The target was L-rhamnose mutarotase from Actinomycetota, an enzyme that interconverts the α and β forms of the sugar L-rhamnose. The site was a largely helical surface, rich in alanine and glycine and bordered by loops.

Target sequence: MQRICFLMTVIEGREKEYQRRHDEIWPELVAALRDAGVRNYSLFRRGTTVIAYAECEPDAATAFGKVGATEVNARWSAWFQDVLAEHLGPDGGLIEAAEVWHMD

Starting minibinder, 94 residues: SKEEEKLTLLIAKISLRQILFYFYVTLKRAKEDEKEAEEFLKEIRKALKKVIKKHPQLKEKQKKKMKEVVKELAKENPEMKEKYEKYADWVLSD

Predicted starting complex, target first:
Amino acid sequence: MQRICFLMTVIEGREKEYQRRHDEIWPELVAALRDAGVRNYSLFRRGTTVIAYAECEPDAATAFGKVGATEVNARWSAWFQDVLAEHLGPDGGLIEAAEVWHMD
Amino acid sequence: SKEEEKLTLLIAKISLRQILFYFYVTLKRAKEDEKEAEEFLKEIRKALKKVIKKHPQLKEKQKKKMKEVVKELAKENPEMKEKYEKYADWVLSD
Repeated sequence: MQRICFLMTVIEGREKEYQRRHDEIWPELVAALRDAGVRNYSLFRRGTTVIAYAECEPDAATAFGKVGATEVNARWSAWFQDVLAEHLGPDGGLIEAAEVWHMD
Repeated sequence: SKEEEKLTLLIAKISLRQILFYFYVTLKRAKEDEKEAEEFLKEIRKALKKVIKKHPQLKEKQKKKMKEVVKELAKENPEMKEKYEKYADWVLSD
């Protein structure tokens, strides 16, 4: 299990649309996330900055790699591209923040 | 329509980018657990074939990128080179 925190950027002016699309998140995408080993997944937004937290099995690179390779994730990503400005690094991986401290 | 074709192509390119990343992660972990890696490679092969069947013009570029991943990983883990090459050959096979 790996805890991960990563960052994304919403396109300025699209903040309400970001919220609305997550309110209507596709059940098939949620299932793909669960099947890939992503649990306890939360998205937090302040202005255009999104902070994401998840718990991944066996680790975050594997779990998000697995969901990233699904057709449903590709359809979601194409649907969502007019809302997100920055969400993946150049290698296709997440833009991670380092864990500084943890308490159960 | 041209708009539908553009969207379908965009989805395919996003899929292939993420398939490449999952392939990289899977090979990188193969040294630790070959059985798990082979299970993930079956998923990768299936996903890759589905996209390439719909967009055969993308096949050669994707094959080149996956071979580049093998070359880079083989530099990091030379003892795994032959196994990485066999995995890539199998994933790319018909």

The binder's first helix lay along the target's stretch from P58 to A78 and reached its loop at G92 and G93, while the second helix met target T62, K66 and E71. Each candidate carried one change to the binder and was compared with the incumbent, the best design up to that point. All structures and binding effects described here came from computation, with nothing measured in the laboratory.

## Candidate 1: R29V

Binder R29, on the first helix, formed a salt bridge with target D59, hydrogen-bonded to T62 and rested against P58. With R29V, predicted binding went sharply down, and the starting design remained the incumbent. The complex could not be modelled reliably. Valine is short and uncharged, so it probably could not replace arginine's polar interactions.

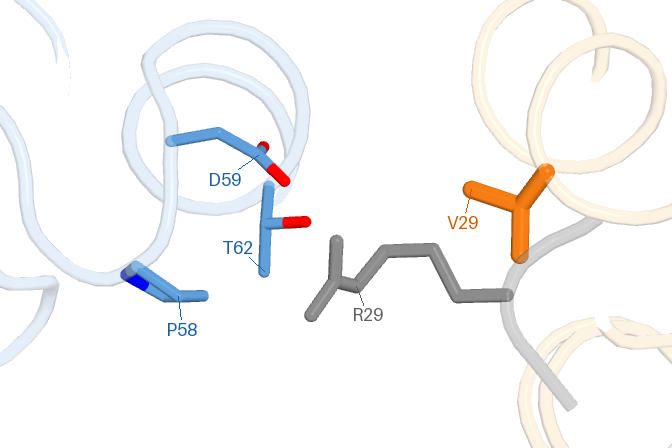
R29V beside target P58, D59 and T62, with the old side chain gray, the new one orange and target residues blue. Dashes in these pictures mark polar contacts in a single prediction; the description keeps to bonds found in a majority of the models.

## Candidate 2: I14Y

Binder I14 sat against target A74, S77 and A78. On this prediction, I14Y would make binding much weaker, and it was dropped. No dependable binding arrangement emerged. Small target residues let helices approach closely, which may have left too little room for a tyrosine ring.

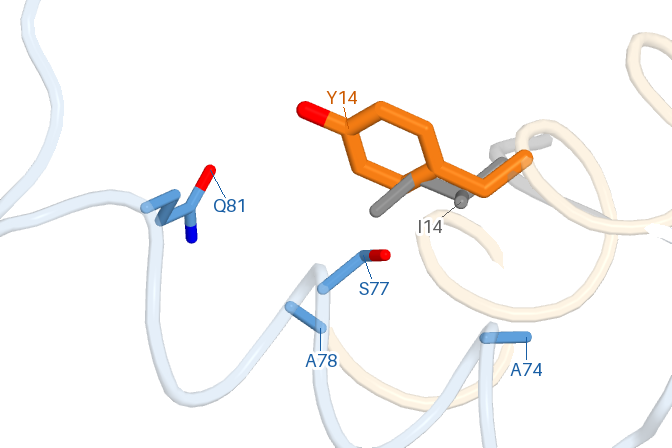
I14Y with target A74, S77, A78 and Q81.

## Candidate 3: F21Y

The ring of binder F21 lay over three target glycines, G65, G92 and G93. Following F21Y, the binder was predicted to bind about as strongly as before, so phenylalanine stayed. Tyrosine covered the same three residues. Glycine leaves the backbone exposed to a flat ring, and the extra hydroxyl apparently added little.

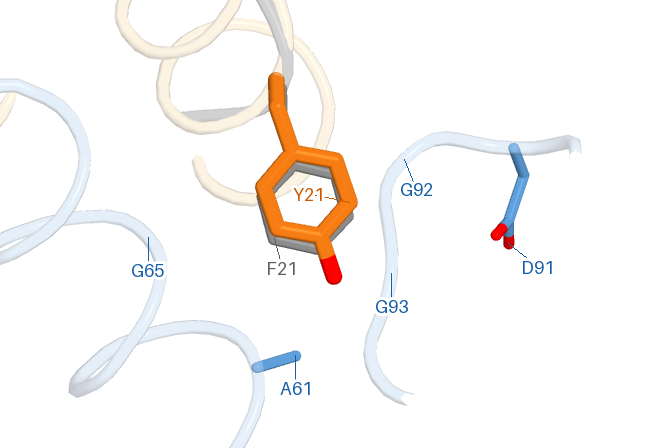
F21Y with target A61, G65 and D91 to G93.

## Candidate 4: R17W

Binder R17 only grazed the target loop at L88, G89 and G92. For R17W, the direction of computed binding was steeply downward, and arginine was retained. The candidate had no trustworthy placement on the target. Such light original contacts do not explain the loss, although tryptophan's bulk or the missing charge may have mattered.

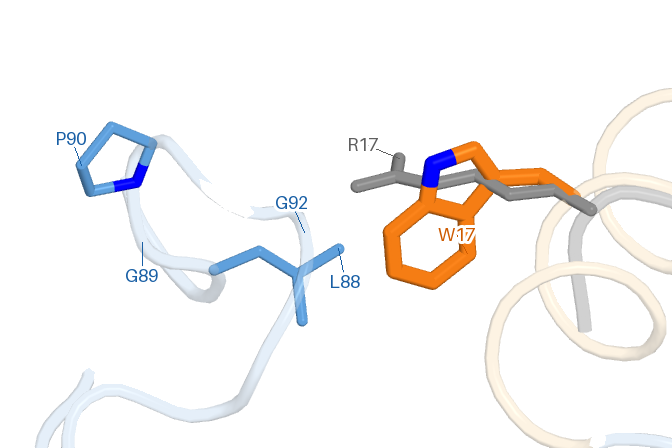
R17W beside target L88, G89, P90 and G92.

## Candidate 5: R29K

R29K put lysine in place of the binder arginine that met target P58, D59 and T62. Adding it was expected to make binding little different, and the incumbent stood. Lysine kept only the salt bridge with D59. Set beside the valine result, this suggested that a long, positive side chain mattered more than the other two contacts.

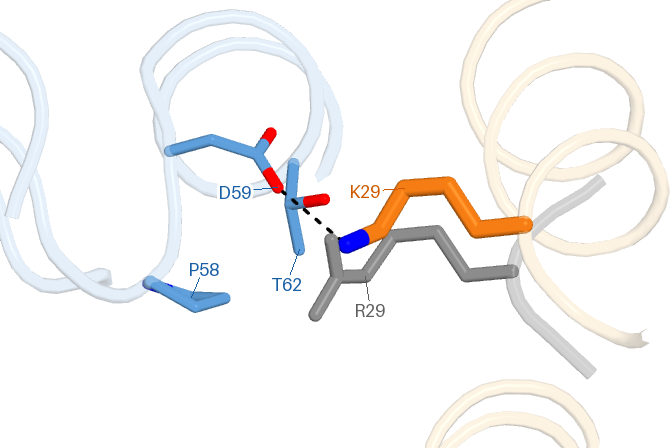
R29K with target P58, D59 and T62.

## Candidate 6: F40I

Binder F40, on the second helix, leaned on target T62. F40I seemed to hurt predicted binding and was set aside. Isoleucine scarcely reached T62. Binder Q18 gained a hydrogen bond to target N73, but binder F21, V25 and E43 lost their contacts with target G65, T62 and K66, respectively. The larger ring may have helped seat both helices.

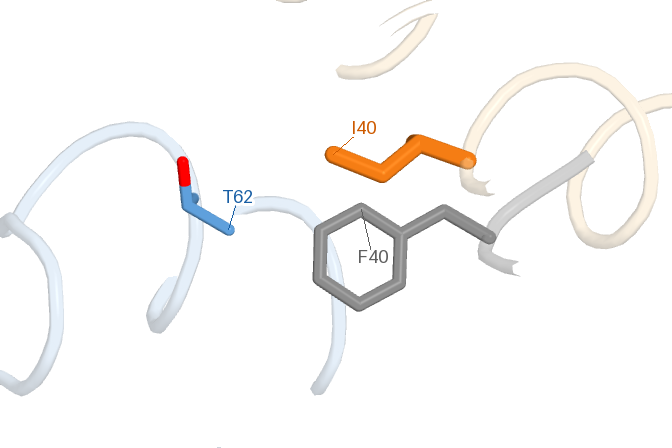
F40I next to target T62.

## Candidate 7: E43I

Binder E43, also on the second helix, formed a salt bridge with target K66. E43I sent predicted binding far down and was not kept. No reliable complex was obtained. One possible cause was the replacement of a charged, water-friendly side chain with a hydrophobic one beside the target's lysine.

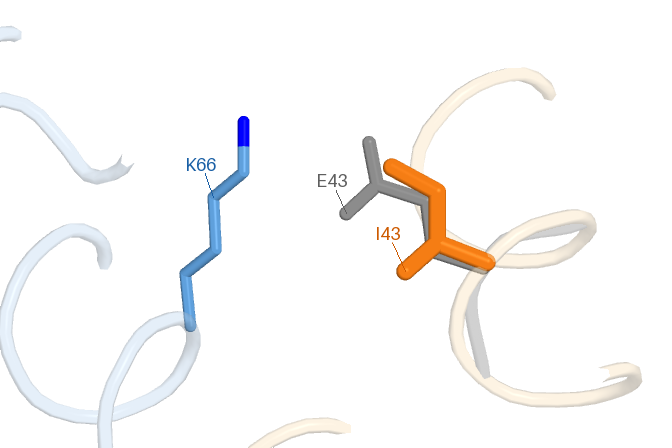
E43I laid onto the incumbent's pose, beside target K66.

## Candidate 8: I14M

I14M replaced the binder isoleucine on target A74, S77 and A78 with a longer, flexible side chain. By the calculation, it would make binding much weaker, so isoleucine stayed. The binder's placement was uncertain. Together with tyrosine, methionine suggested that this patch needed isoleucine's compact, branched shape as well as its hydrophobicity.

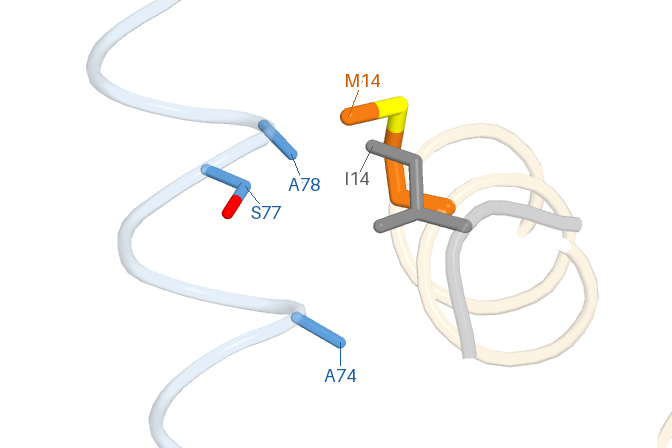
I14M with target A74, S77 and A78.

## Candidate 9: E43L

E43L exchanged the binder glutamate paired with target K66 for leucine. Following this change, the binder was predicted to bind far more weakly, and glutamate remained. Again there was no convincing model of the complex. Leucine suits helices better than isoleucine does, so their shared loss pointed toward polarity rather than helix formation.

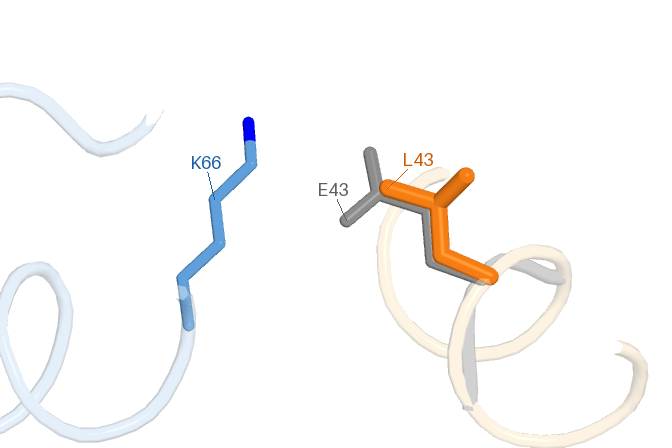
E43L laid onto the incumbent's pose, next to target K66.

## Candidate 10: Q18G

Binder Q18, midway along the first helix, pressed against target G68. For Q18G, the direction of predicted binding was steeply upward, and this candidate became the incumbent.

Glycine only brushed target G65, G68 and A69. Elsewhere, binder F40 gained packing against target K66, while binder E43 lost its salt bridge to that lysine, so the bridge itself was evidently dispensable here. Glycine usually destabilizes a helix, but removing the side chain may have let the two surfaces settle together well enough to outweigh that cost.

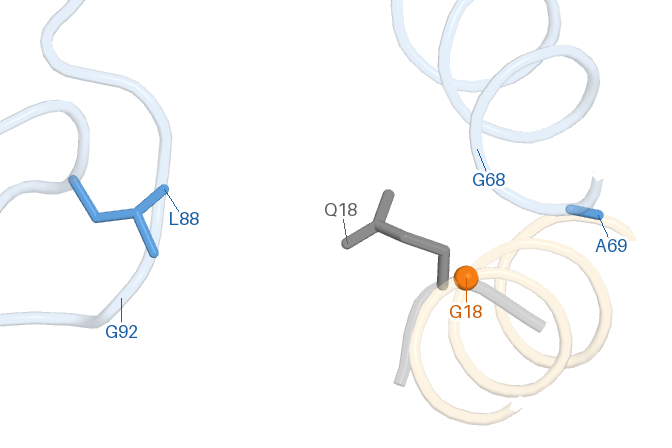
Q18G with target G68, A69, L88 and G92.

## Candidate 11: R29D

In the new incumbent, binder R29 still formed its salt bridge with target D59. Adding R29D was expected to make binding weaker, and it was not carried forward. Aspartate placed a negative charge close to D59, probably turning attraction into repulsion. Because the incumbent had changed, this loss could not be compared directly with that from valine.

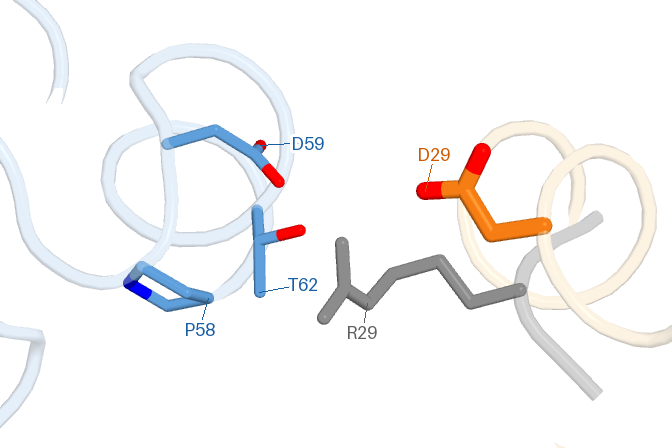
R29D with target P58, D59 and T62.

## Candidate 12: G18R

Binder G18 made only glancing contact with target G65, G68 and A69. G18R seemed to hurt modelled binding badly, so glycine stayed. Arginine lay against target G68 and hydrogen-bonded to the backbone of F64. Target K66 regained its bridge with binder E43 and lost its packing with binder F40. This resembled the glutamine arrangement, suggesting that a side chain here obstructed the better fit.

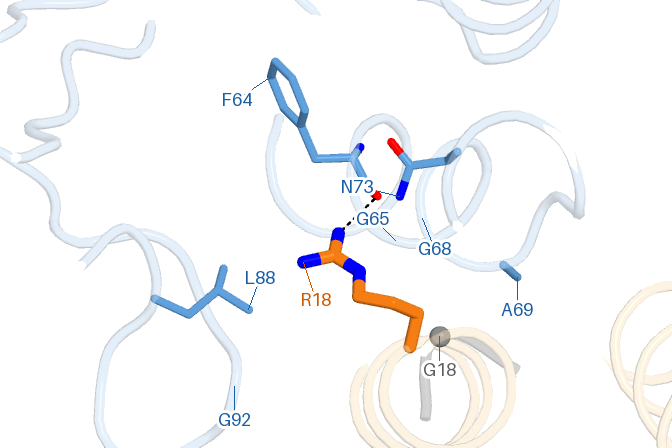
G18R among target F64, G65, G68, A69, N73, L88 and G92.

## Candidate 13: G18S

G18S added a much smaller side chain where the binder's glycine skimmed target G65, G68 and A69. On this prediction, it would make binding far weaker, and it was discarded. Serine touched G68 and hydrogen-bonded to its backbone, while target K66 again switched from binder F40 to E43. Even serine appeared too large, and a new hydrogen bond did not compensate.

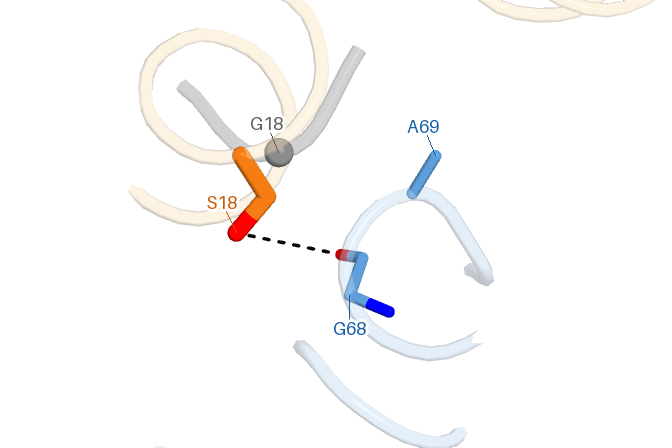
G18S beside target G68 and A69.

## Candidate 14: I11F

Binder I11 rested on target A74 and R75. Following I11F, the binder was computed to bind much more weakly, and isoleucine was kept. Phenylalanine held both contacts and reached target A78, while binder R29 gained packing on target P58. These contacts did not explain the loss, though the ring may have been awkward to accommodate.

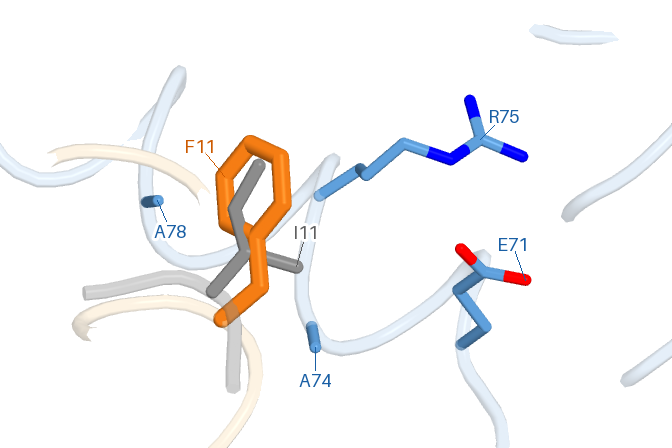
I11F with target E71, A74, R75 and A78.

## Candidate 15: F21Y

F21Y was now made in the design carrying G18, where binder F21 lay against target G65. The computed binding showed no clear movement either way, and the incumbent was unchanged. Tyrosine kept the G65 contact. In both backgrounds, then, the two rings appeared interchangeable.

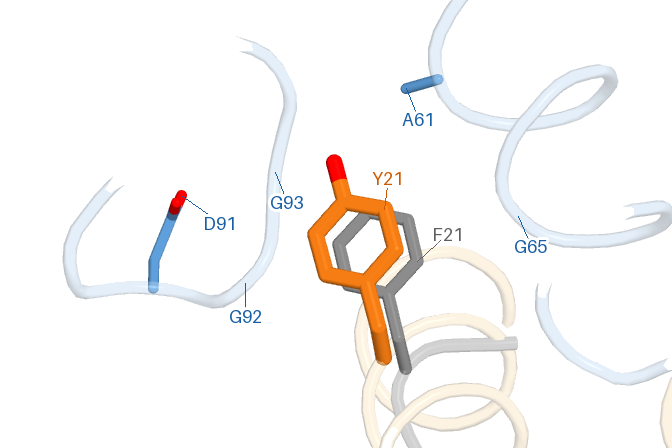
F21Y beside target A61, G65, D91, G92 and G93.

## Candidate 16: S15Q

Binder S15 was barely within reach of target G68, T70, E71 and A74. Adding S15Q was expected to make binding tighter, and this candidate, which also carried Q18G, became the incumbent. Glutamine hydrogen-bonded to the backbone of target A69 and packed against T70, E71 and A74. Its extra length probably spanned a gap that serine left open, bringing an amide to an available backbone partner.

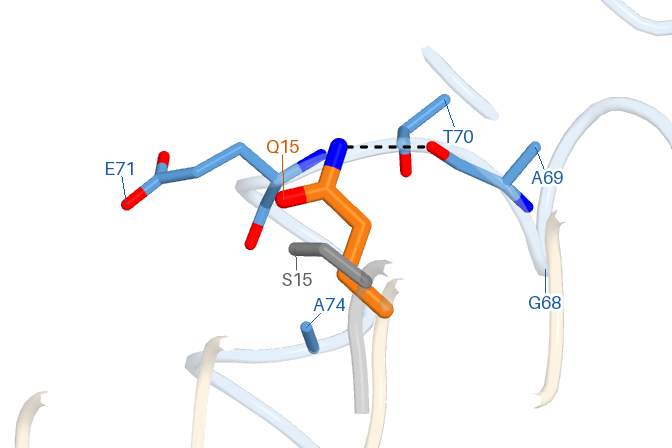
S15Q with target G68 to E71 and A74.

## Candidate 17: V25L

Binder V25 nestled against target A61 and T62. V25L seemed to hurt predicted binding, and valine remained. Leucine kept the contact with A61 but lost T62, which instead gained a hydrogen bond from binder R29. Valine branches nearer the backbone and may have fitted this shallow spot better.

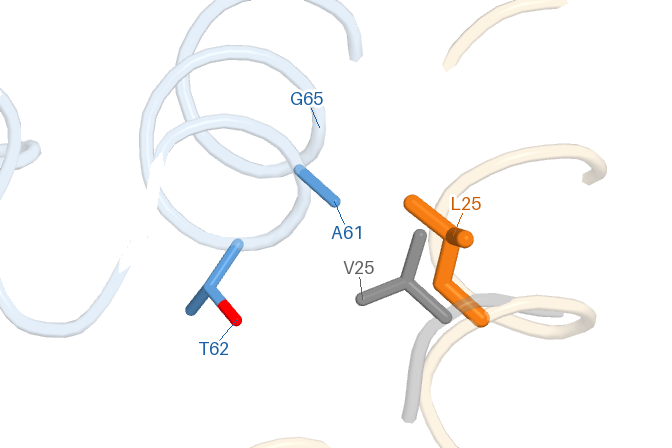
V25L with target A61, T62 and G65.

## Candidate 18: L7R

Binder L7, near the start of the first helix, lightly brushed target A78. With L7R, predicted binding was essentially flat, and the change was not adopted. Arginine made no consistent contact with the target, suggesting that this position lay at the fringe of the interface.

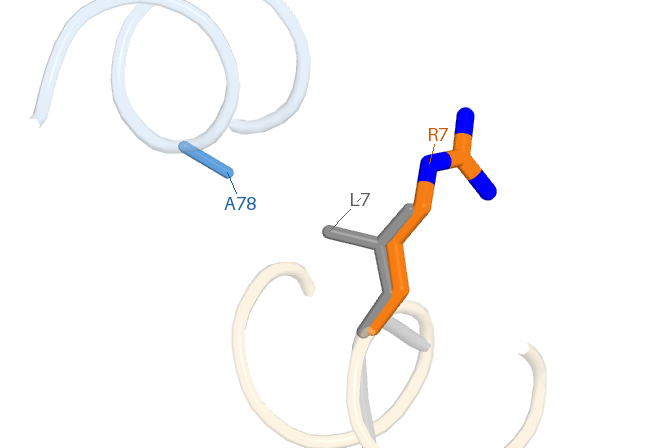
L7R near target A78.

## Candidate 19: I19V

Binder I19 sat against target A69. By the calculation, I19V would leave binding about the same, so the incumbent held. Valine preserved the A69 contact, and isoleucine's additional carbon apparently contributed little.

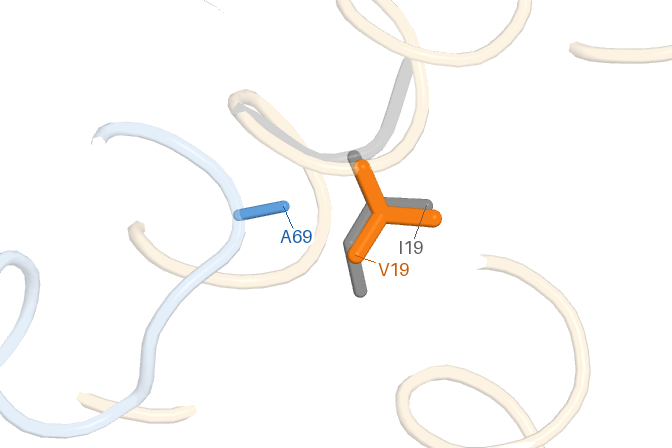
I19V beside target A69.

## The best design and what the target favored

The best design was candidate 16, which combined Q18G and S15Q. Its predicted binding was far better than that of the starting design, and its interface was modelled with confidence.

Final sequence: SKEEEKLTLLIAKIQLRGILFYFYVTLKRAKEDEKEAEEFLKEIRKALKKVIKKHPQLKEKQKKKMKEVVKELAKENPEMKEKYEKYADWVLSD

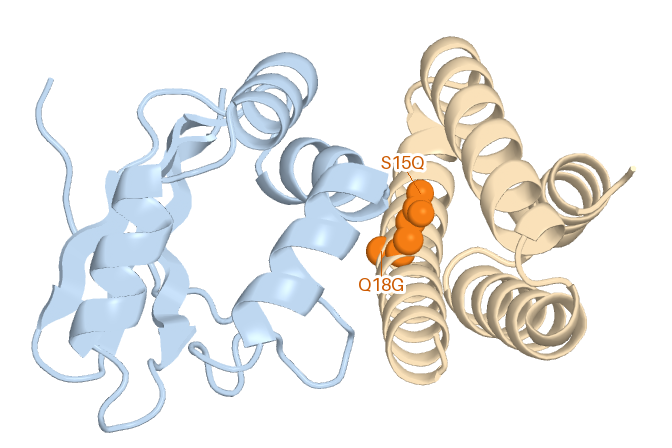
The whole final complex, with the target pale blue, the binder pale orange and the changes S15Q and Q18G marked by orange spheres.

The predictions favored a binder helix fitted closely to the target's small residues. Binder L10, I11 and I14 covered the patch around target A74 and A78, with isoleucine preferred over the larger or longer replacements at 11 and 14. Binder F21 and Y22 laid rings on the surface around target G65, and tyrosine served about equally well at 21. Valine at binder position 25 suited target A61 and T62, while either isoleucine or valine at 19 suited target A69. In the middle of the helix, the preference was for glycine at 18 and for a glutamine at 15 long enough to reach the target's backbone.

Around that core, the predictions favored arginine or lysine at binder position 29, opposite target D59, and phenylalanine at 40, against target T62 and K66. Binder position 7 tolerated either leucine or arginine. The changes to avoid on the binder were a side chain at 18, even one offering a hydrogen bond, extra bulk or length at 11, 14 or 25, tryptophan at 17, loss of the positive charge at 29, isoleucine in place of the ring at 40, and a hydrophobic replacement for glutamate at 43.